Student: The starting design is a 65-residue minibinder against the pea disease resistance response protein Pi49.

Target: MGVFNVEDEITSVVAPAILYKALVTDADNLTPKVIDAIKSIEIVEGNGGAGTIKKLTFVEDGETKHVLHKVELVDVANLAYNYSIVGGVGFPDTVEKISFEAKLSAGPNGGSIAKLSVKYFTKGDAAPSEEQLKTDKAKGDGLFKALEGYCLAHPDYN

Starting design: PSAEDMTPEEFEAHVREAAEEVLEAQRQGASAREIQRIFSRYAKGMSDKGIVKFHFRFLELLEEQ

A model of the two together, with the target as the first chain:
């Protein structure tokens, strides 16, 4: 089994606690409001903490699909959130598991630095395809920017 | 005004004006809260989808600088 780690870092003018609230705490409610393709995010097991299973329902290529996320870590004090994909639409034949680790910290002038680490667990010596890496990055960037925009447009959001 | 109500030219001018004001504020050491207030003034009245479209273009313009 190969393990391929992809890291990304994004700065934001949104304060870390507010950005974490949008991206993690309120994401189930906010994400469907700001991303047209995502129809719902529902807890199907658990209460939101580690071990929770969430079902994300979305439209892709005119079809309704879902993916299941397992929450691995919710650490509000350190502004960290980890999860893994555990079901729903399939991975490429070469990928067995994908896990995500996210952490926010203070950035310049009261903003944030967001670090994301994505681990692809692959079969044998296979690596994630360039296309998969591009697609996954675009989806993650889109989610981040959409919820960041929500925070920026709603100054009364705590 | 909603992003949906603007012509492409009006939308681009609106986003560019927001980006210019934010960049100038950043040069003068504005806090994240002040930057947020500038953005929110330009986004006032937009739908959630309009806000996303506006913000994506806003970020593109900031990267051009």
């Amino acid at each position: 089994m190969g393990v391929f780690n992809v890291e990304d870092e994004i700065t934001s003018v949104v304060a870390p606690a507010i950005l974490y609230k949008a991206l993690v705490t309120d994401a189930d409610n906010l994400t469907p409001k700001v991303i047209d393709a995502i129809k719902s995010i529902e807890i199907v097991e658990g209460n939101g903490g580690a071990g929770t299973i969430k079902k994300l329902t979305f439209v892709e290529d005119g079809e309704t699909k879902h993916v299941l996320h397992k929450v691995e870590l919710v650490d509000v004090a350190n502004l960290a959130y980890n999860y893994s994909i555990v079901g729903g639409v399939g991975f490429p034949d070469t990928v067995e598991k994908i896990s995500f680790e996210a952490k926010l910290s203070a950035g310049p002038n009261g903003g944030s630095i967001a670090k994301l680490s994505v681990k692809y667990f692959t079969k044998g010596d296979a690596a994630p395809s360039e296309e998969q890496l591009k697609t996954d990055k675009a989806k993650g960037d889109g989610l981040f920017k959409a919820l960041e925009g929500y925070c920026l447009a709603h100054p009364d959001y705590n | 005004p909603s992003a949906e109500d603007m012509t492409p030219e009006e939308f681009e001018a609106h986003v560019r004006e927001a980006a210019e004001e934010v960049l100038e504020a950043q040069r003068q050491g504005a806090s994240a809260r002040e930057i947020q207030r500038i953005f929110s003034r330009y986004a006032k009245g937009m739908s959630d989808k309009g806000i996303v479209k506006f913000h994506f273009r806003f970020l593109e313009l900031l990267e051009e600088q």

How does it sit?

Tutor: Every structure and outcome here is computed, with binding inferred from predicted complexes rather than measured. The binder's second and third helices lie mainly against the target's C-terminal helix. From helix 2, A32 meets target V13, N109 and G110, while Q36, F39 and S40 cover target C151, L152, A153 and P155. From helix 3, D48, I51, V52, H55, F56 and L59 line the target between G142 and A153, and binder K49 forms a salt bridge with target D36.

Student: Call the best design so far the parent. What do S40A and H55Y do in round 1?

Tutor: The modelled interaction gets much stronger, and this becomes the parent. Binder A40 keeps serine's contacts with target A153 and P155, a nonpolar patch that may suit alanine better. Y55 loses histidine's hydrogen bonds to the target backbone but keeps the one to E148, still lying along target K145, E148, G149 and L152. Binder I51 loses target G149. The larger ring may fit better, though either mutation could explain the gain.

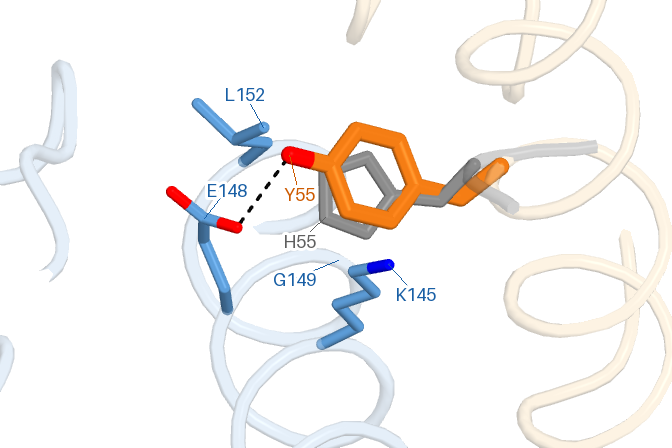
H55Y beside target K145, E148, G149 and L152, with the old side chain gray, the new one orange and the target's residues blue. Only one of the repeated predictions is pictured each time, with dashes for its possible hydrogen bonds; the text goes by what most predictions agree on, which may be fewer bonds.

Student: And A32T with F56E in round 2?

Tutor: That variant is far less likely to bind, by the model. Binder F56 rests on target G142, K145 and A146, whereas glutamate finds no lasting contact, so lost hydrophobic packing is a likely cause. T32 still hydrogen-bonds to target N109, but no longer backbone to backbone.

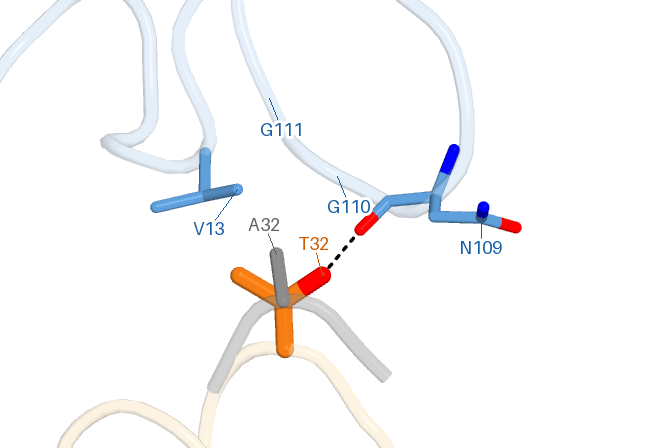
A32T beside target V13, N109, G110 and G111.

Student: What about A40L and V52P in round 3?

Tutor: The modelled interaction weakens sharply, and the binder cannot be placed reliably. Leucine may crowd target A153 and P155, while proline probably distorts helix 3 where valine met target V34 and A146.

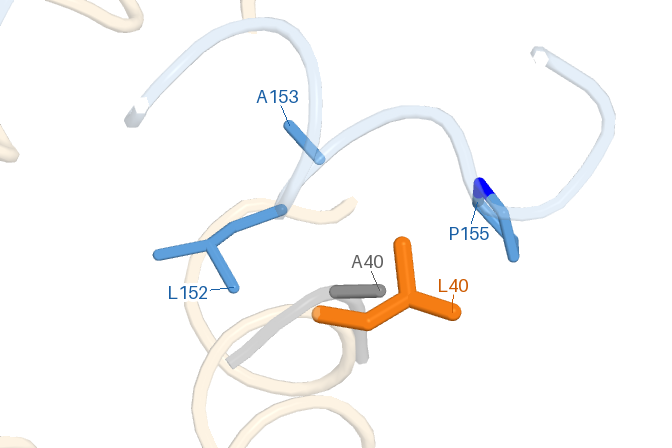
A40L near target L152, A153 and P155.

Student: Round 4 pairs A32V with D48S. What happens?

Tutor: By the model, binding becomes much less likely. V32 touches target V13 and N109 but loses the backbone hydrogen bond, perhaps because its branched side chain prevents a close approach. Binder residue 48 also trades target Y150 for K33.

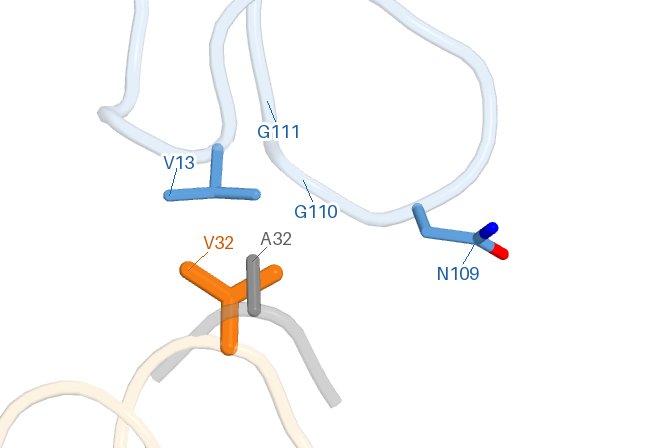
A32V with target V13 and N109 to G111.

Student: How do A32L and F39S fare in round 5?

Tutor: They give a far weaker modelled interaction, with no trustworthy arrangement of the complex. Serine removes the ring that covered target L152 and A153, and leucine adds bulk beside target N109. Either could unseat helix 2.

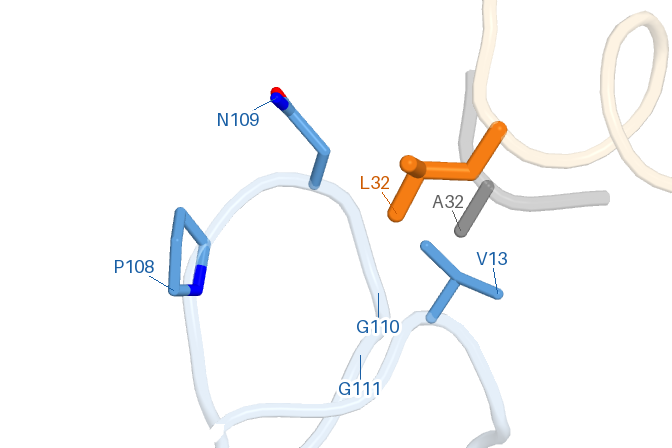
A32L next to target V13 and P108 to G111.

Student: What comes of K49N and V52K in round 6?

Tutor: The design is much less likely to bind, by the model. N49 only grazes target D36, and the salt bridge is gone. K52 keeps target A146 but loses V34, and its charge probably suits that nonpolar spot poorly.

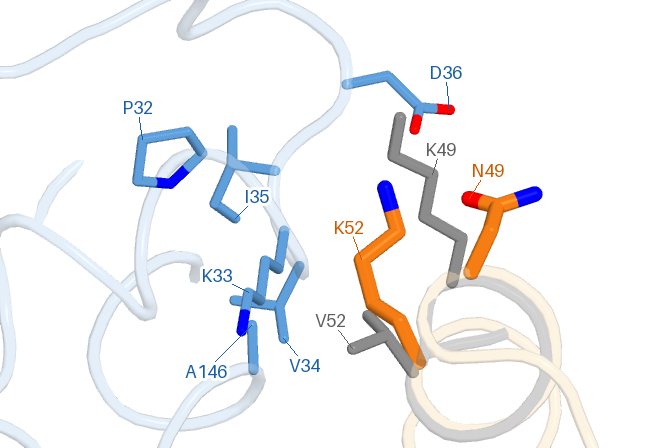
K49N and V52K with target P32 to D36 and A146.

Student: And round 7, A40M with F56T?

Tutor: The modelled interaction gets far weaker, leaving the binder's placement uncertain. Methionine may be too long for the space by target A153 and P155, and threonine too short to replace phenylalanine over target G142, K145 and A146.

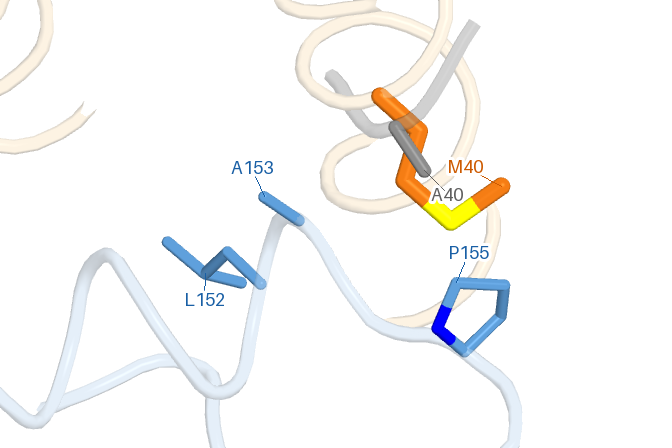
A40M beside target L152, A153 and P155.

Student: Round 8 brings S31P and V52I. What is the result?

Tutor: Binding is less likely, by the model. I52 touches target V34 and A146 as valine does, and P31 only brushes target N109 as serine does. The contacts don't explain the decline.

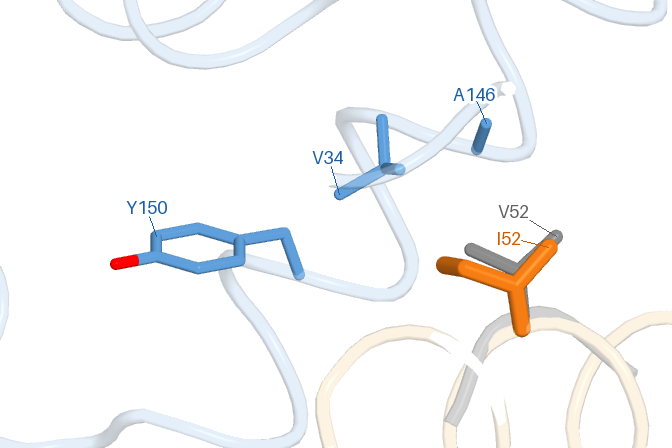
V52I among target V34, A146 and Y150.

Student: What do R33E and Y55M do in round 9?

Tutor: They greatly weaken the modelled interaction, and no dependable binding geometry emerges. Binder R33 has no regular target contact in the parent, so suspicion falls on losing Y55's ring and its hydrogen bond to target E148.

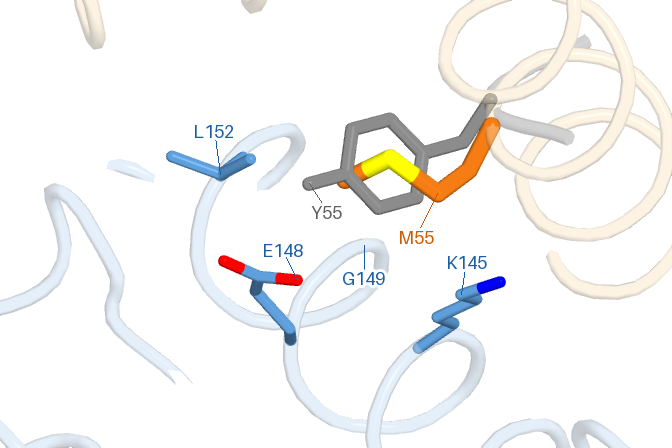
Y55M alongside target K145, E148, G149 and L152.

Student: How about A32G and G50E in round 10?

Tutor: This design is more likely to bind, by the model, and becomes the parent. G32 gives up contact with target V13 but keeps the backbone hydrogen bond to N109, and having no side chain may ease its fit against that loop. Binder E50 stays clear of the target, though replacing glycine could steady helix 3. Their contributions can't be separated.

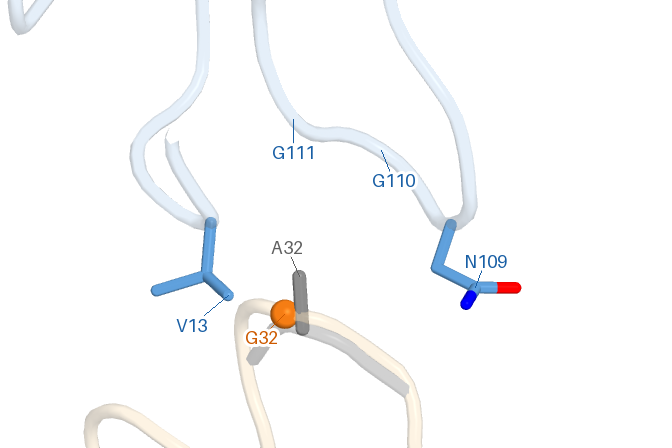
A32G near target V13, N109, G110 and G111.

Student: And A40R with K49L in round 11?

Tutor: The modelled interaction becomes much weaker. L49 touches target V34 and D36 but cannot form the salt bridge. R40 adds contact with target L152, yet binder Q36 loses its hydrogen bond to the backbone of target C151, suggesting that arginine nudges helix 2 aside.

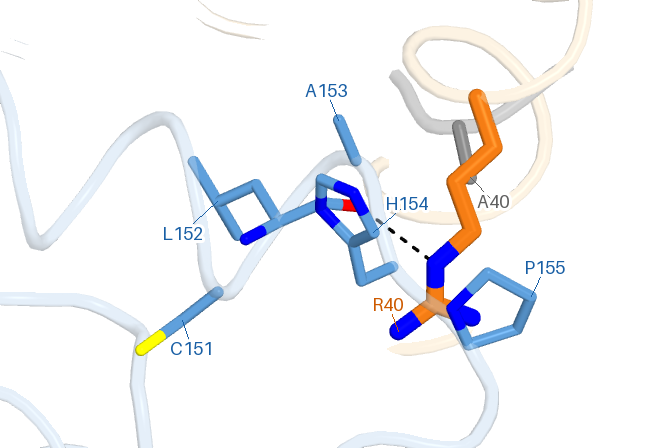
A40R with target C151 to P155.

Student: Round 12 combines V15A and R33E. What changes?

Tutor: The modelled interaction is about as strong as before, so the parent stays. Binder residue 15 is off the interface either way, and E33 loses only a glancing contact with target P155. That points further toward Y55M as the trouble in round 9.

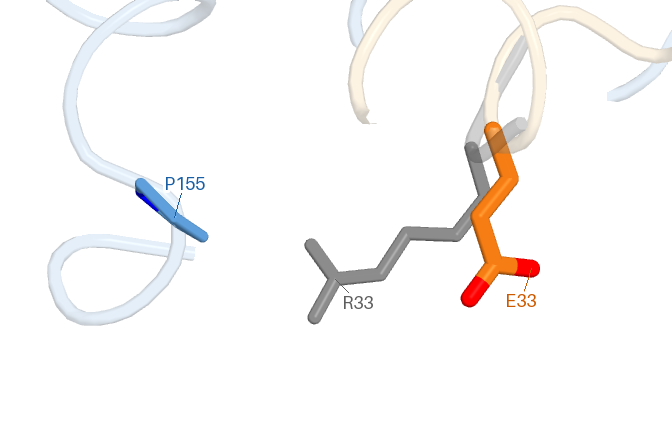
R33E near target P155.

Student: What about F39W and Y55F in round 13?

Tutor: The model makes binding far less likely and finds no convincing position for the binder. F55 lacks the hydroxyl that can bond to target E148, and tryptophan may be too large against target L152 and A153. Simply keeping both positions aromatic appears insufficient.

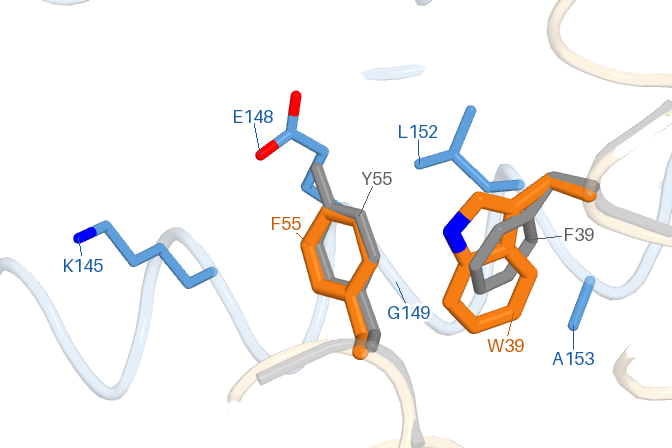
Y55F and F39W with target K145, E148, G149, L152 and A153.

Student: How does round 14 go, with A40W and L59E?

Tutor: The modelled interaction is far weaker, and the new contacts are too uncertain to read. Tryptophan probably overfills the space by target A153 and P155. Glutamate might pair with target K145 in principle, but it replaces a leucine that already lies against it.

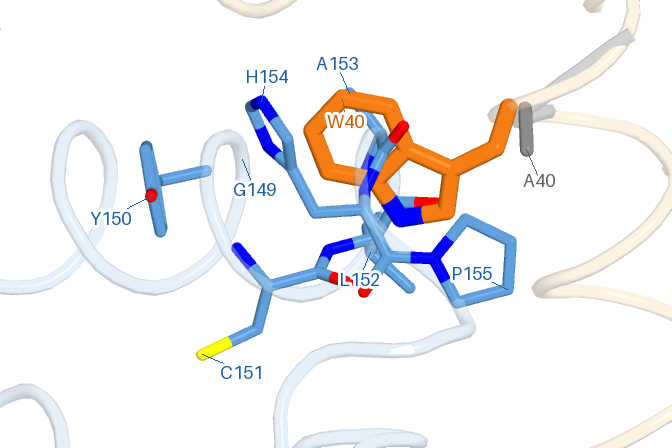
A40W, laid onto the parent's pose, with target G149 to P155.

Student: And G32T with I51P in round 15?

Tutor: Binding is much less likely, by the model, with no clear docking arrangement. Proline may kink helix 3 where isoleucine met target A153, and threonine puts bulk back beside target N109.

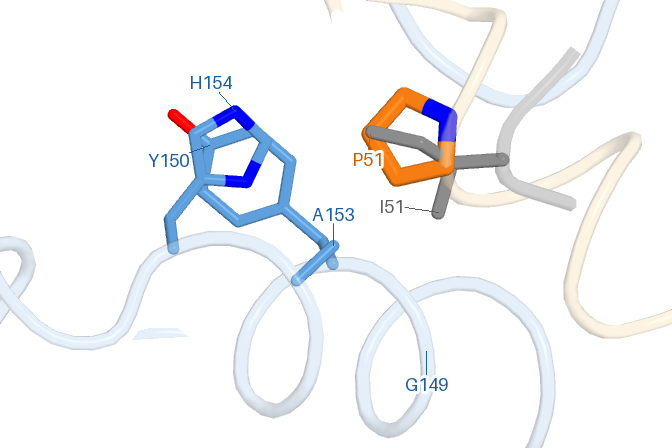
I51P beside target G149, Y150, A153 and H154.

Student: What happens with A3V and D48L in round 16?

Tutor: The modelled interaction gets stronger, and both mutations pass into the parent. L48 keeps target Y150 and gains target K33, which binder K49 stops touching. Leucine plausibly suits the aromatic ring and lysine's hydrocarbon stem better than aspartate does. Binder residue 3 makes no sustained contact, so D48L is the likelier cause, though it isn't tested alone.

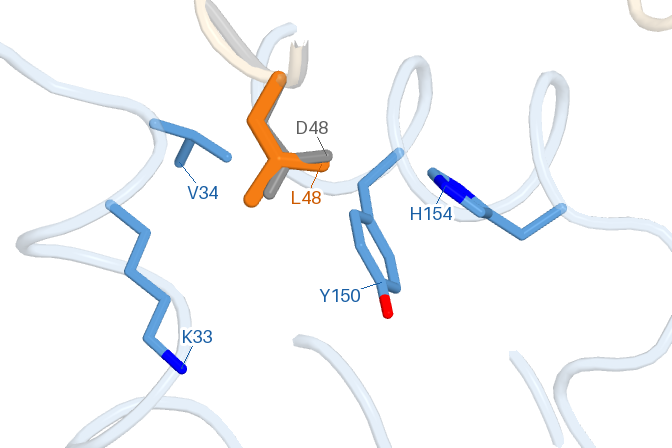
D48L among target K33, V34, Y150 and H154.

Student: Round 17 has A40S and L59F. How does it compare?

Tutor: It is less likely to bind, by the model. S40 still meets target A153 and P155, and F59 still meets target K145, so the contacts offer no explanation. A preference for alanine over polar serine would agree with round 1.

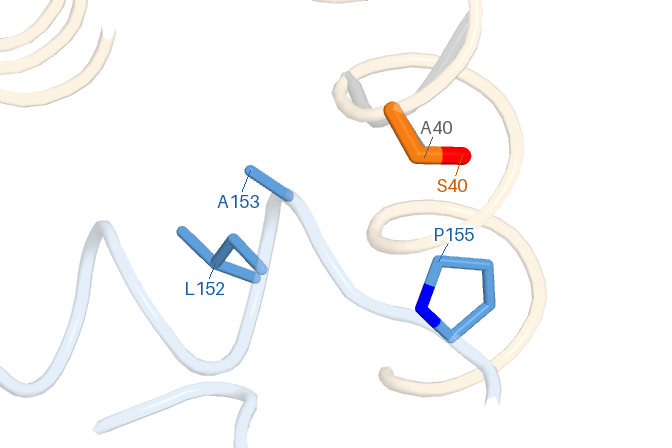
A40S next to target L152, A153 and P155.

Student: And F39I with K49N in round 18?

Tutor: They leave the modelled interaction much weaker. I39 holds target L152, but both it and binder A40 lose target A153. N49 again gives up the salt bridge to target D36, so both helices lose contacts.

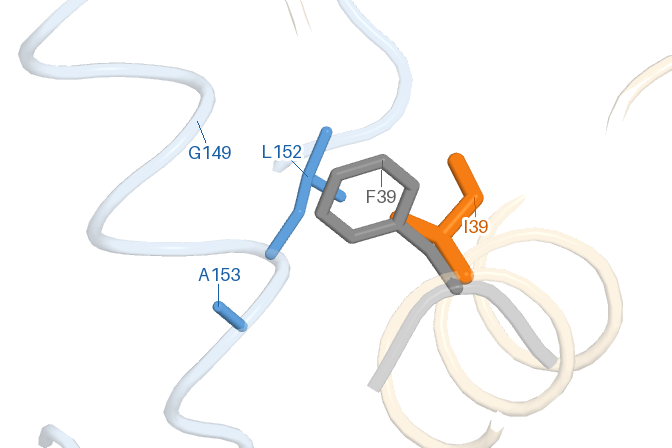
F39I near target G149, L152 and A153.

Student: Which design is best overall?

Tutor: The one from round 16, carrying A3V, A32G, S40A, D48L, G50E and H55Y. By the model it is far more likely to bind than the start, and its interface is predicted with confidence.

Final design: PSVEDMTPEEFEAHVREAAEEVLEAQRQGASGREIQRIFARYAKGMSLKEIVKFYFRFLELLEEQ

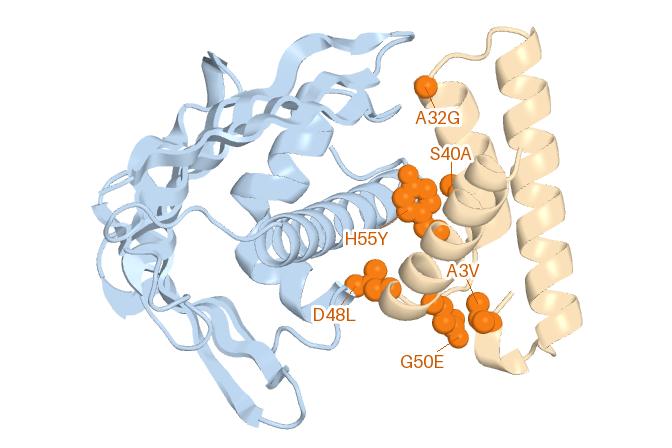
The final complex, with the target pale blue, the binder pale orange and side chains that differ from the start as orange spheres.

Student: What does this target want from a binder?

Tutor: The mutations come in pairs, so preferences at single positions are inferences. The predictions favor a mostly hydrophobic face along the target's C-terminal helix: binder F39 on target L152 and A153, L48 on target K33 and Y150, V52 on target V34 and A146, and F56 on target G142, K145 and A146, supported by binder I51 and L59.

They also favor keeping specific polar links: tyrosine at binder 55 to target E148, lysine at 49 to target D36, and glutamine at 36 to the backbone of target C151. Two binder sites do best small, with glycine at 32 against target N109 and alanine at 40 against target A153 and P155.

The predictions argue against bulk at those two sites, proline within helix 3, charged residues at binder 52 or 56, and giving up the salt bridge or the particular rings at binder 39, 55 and 56.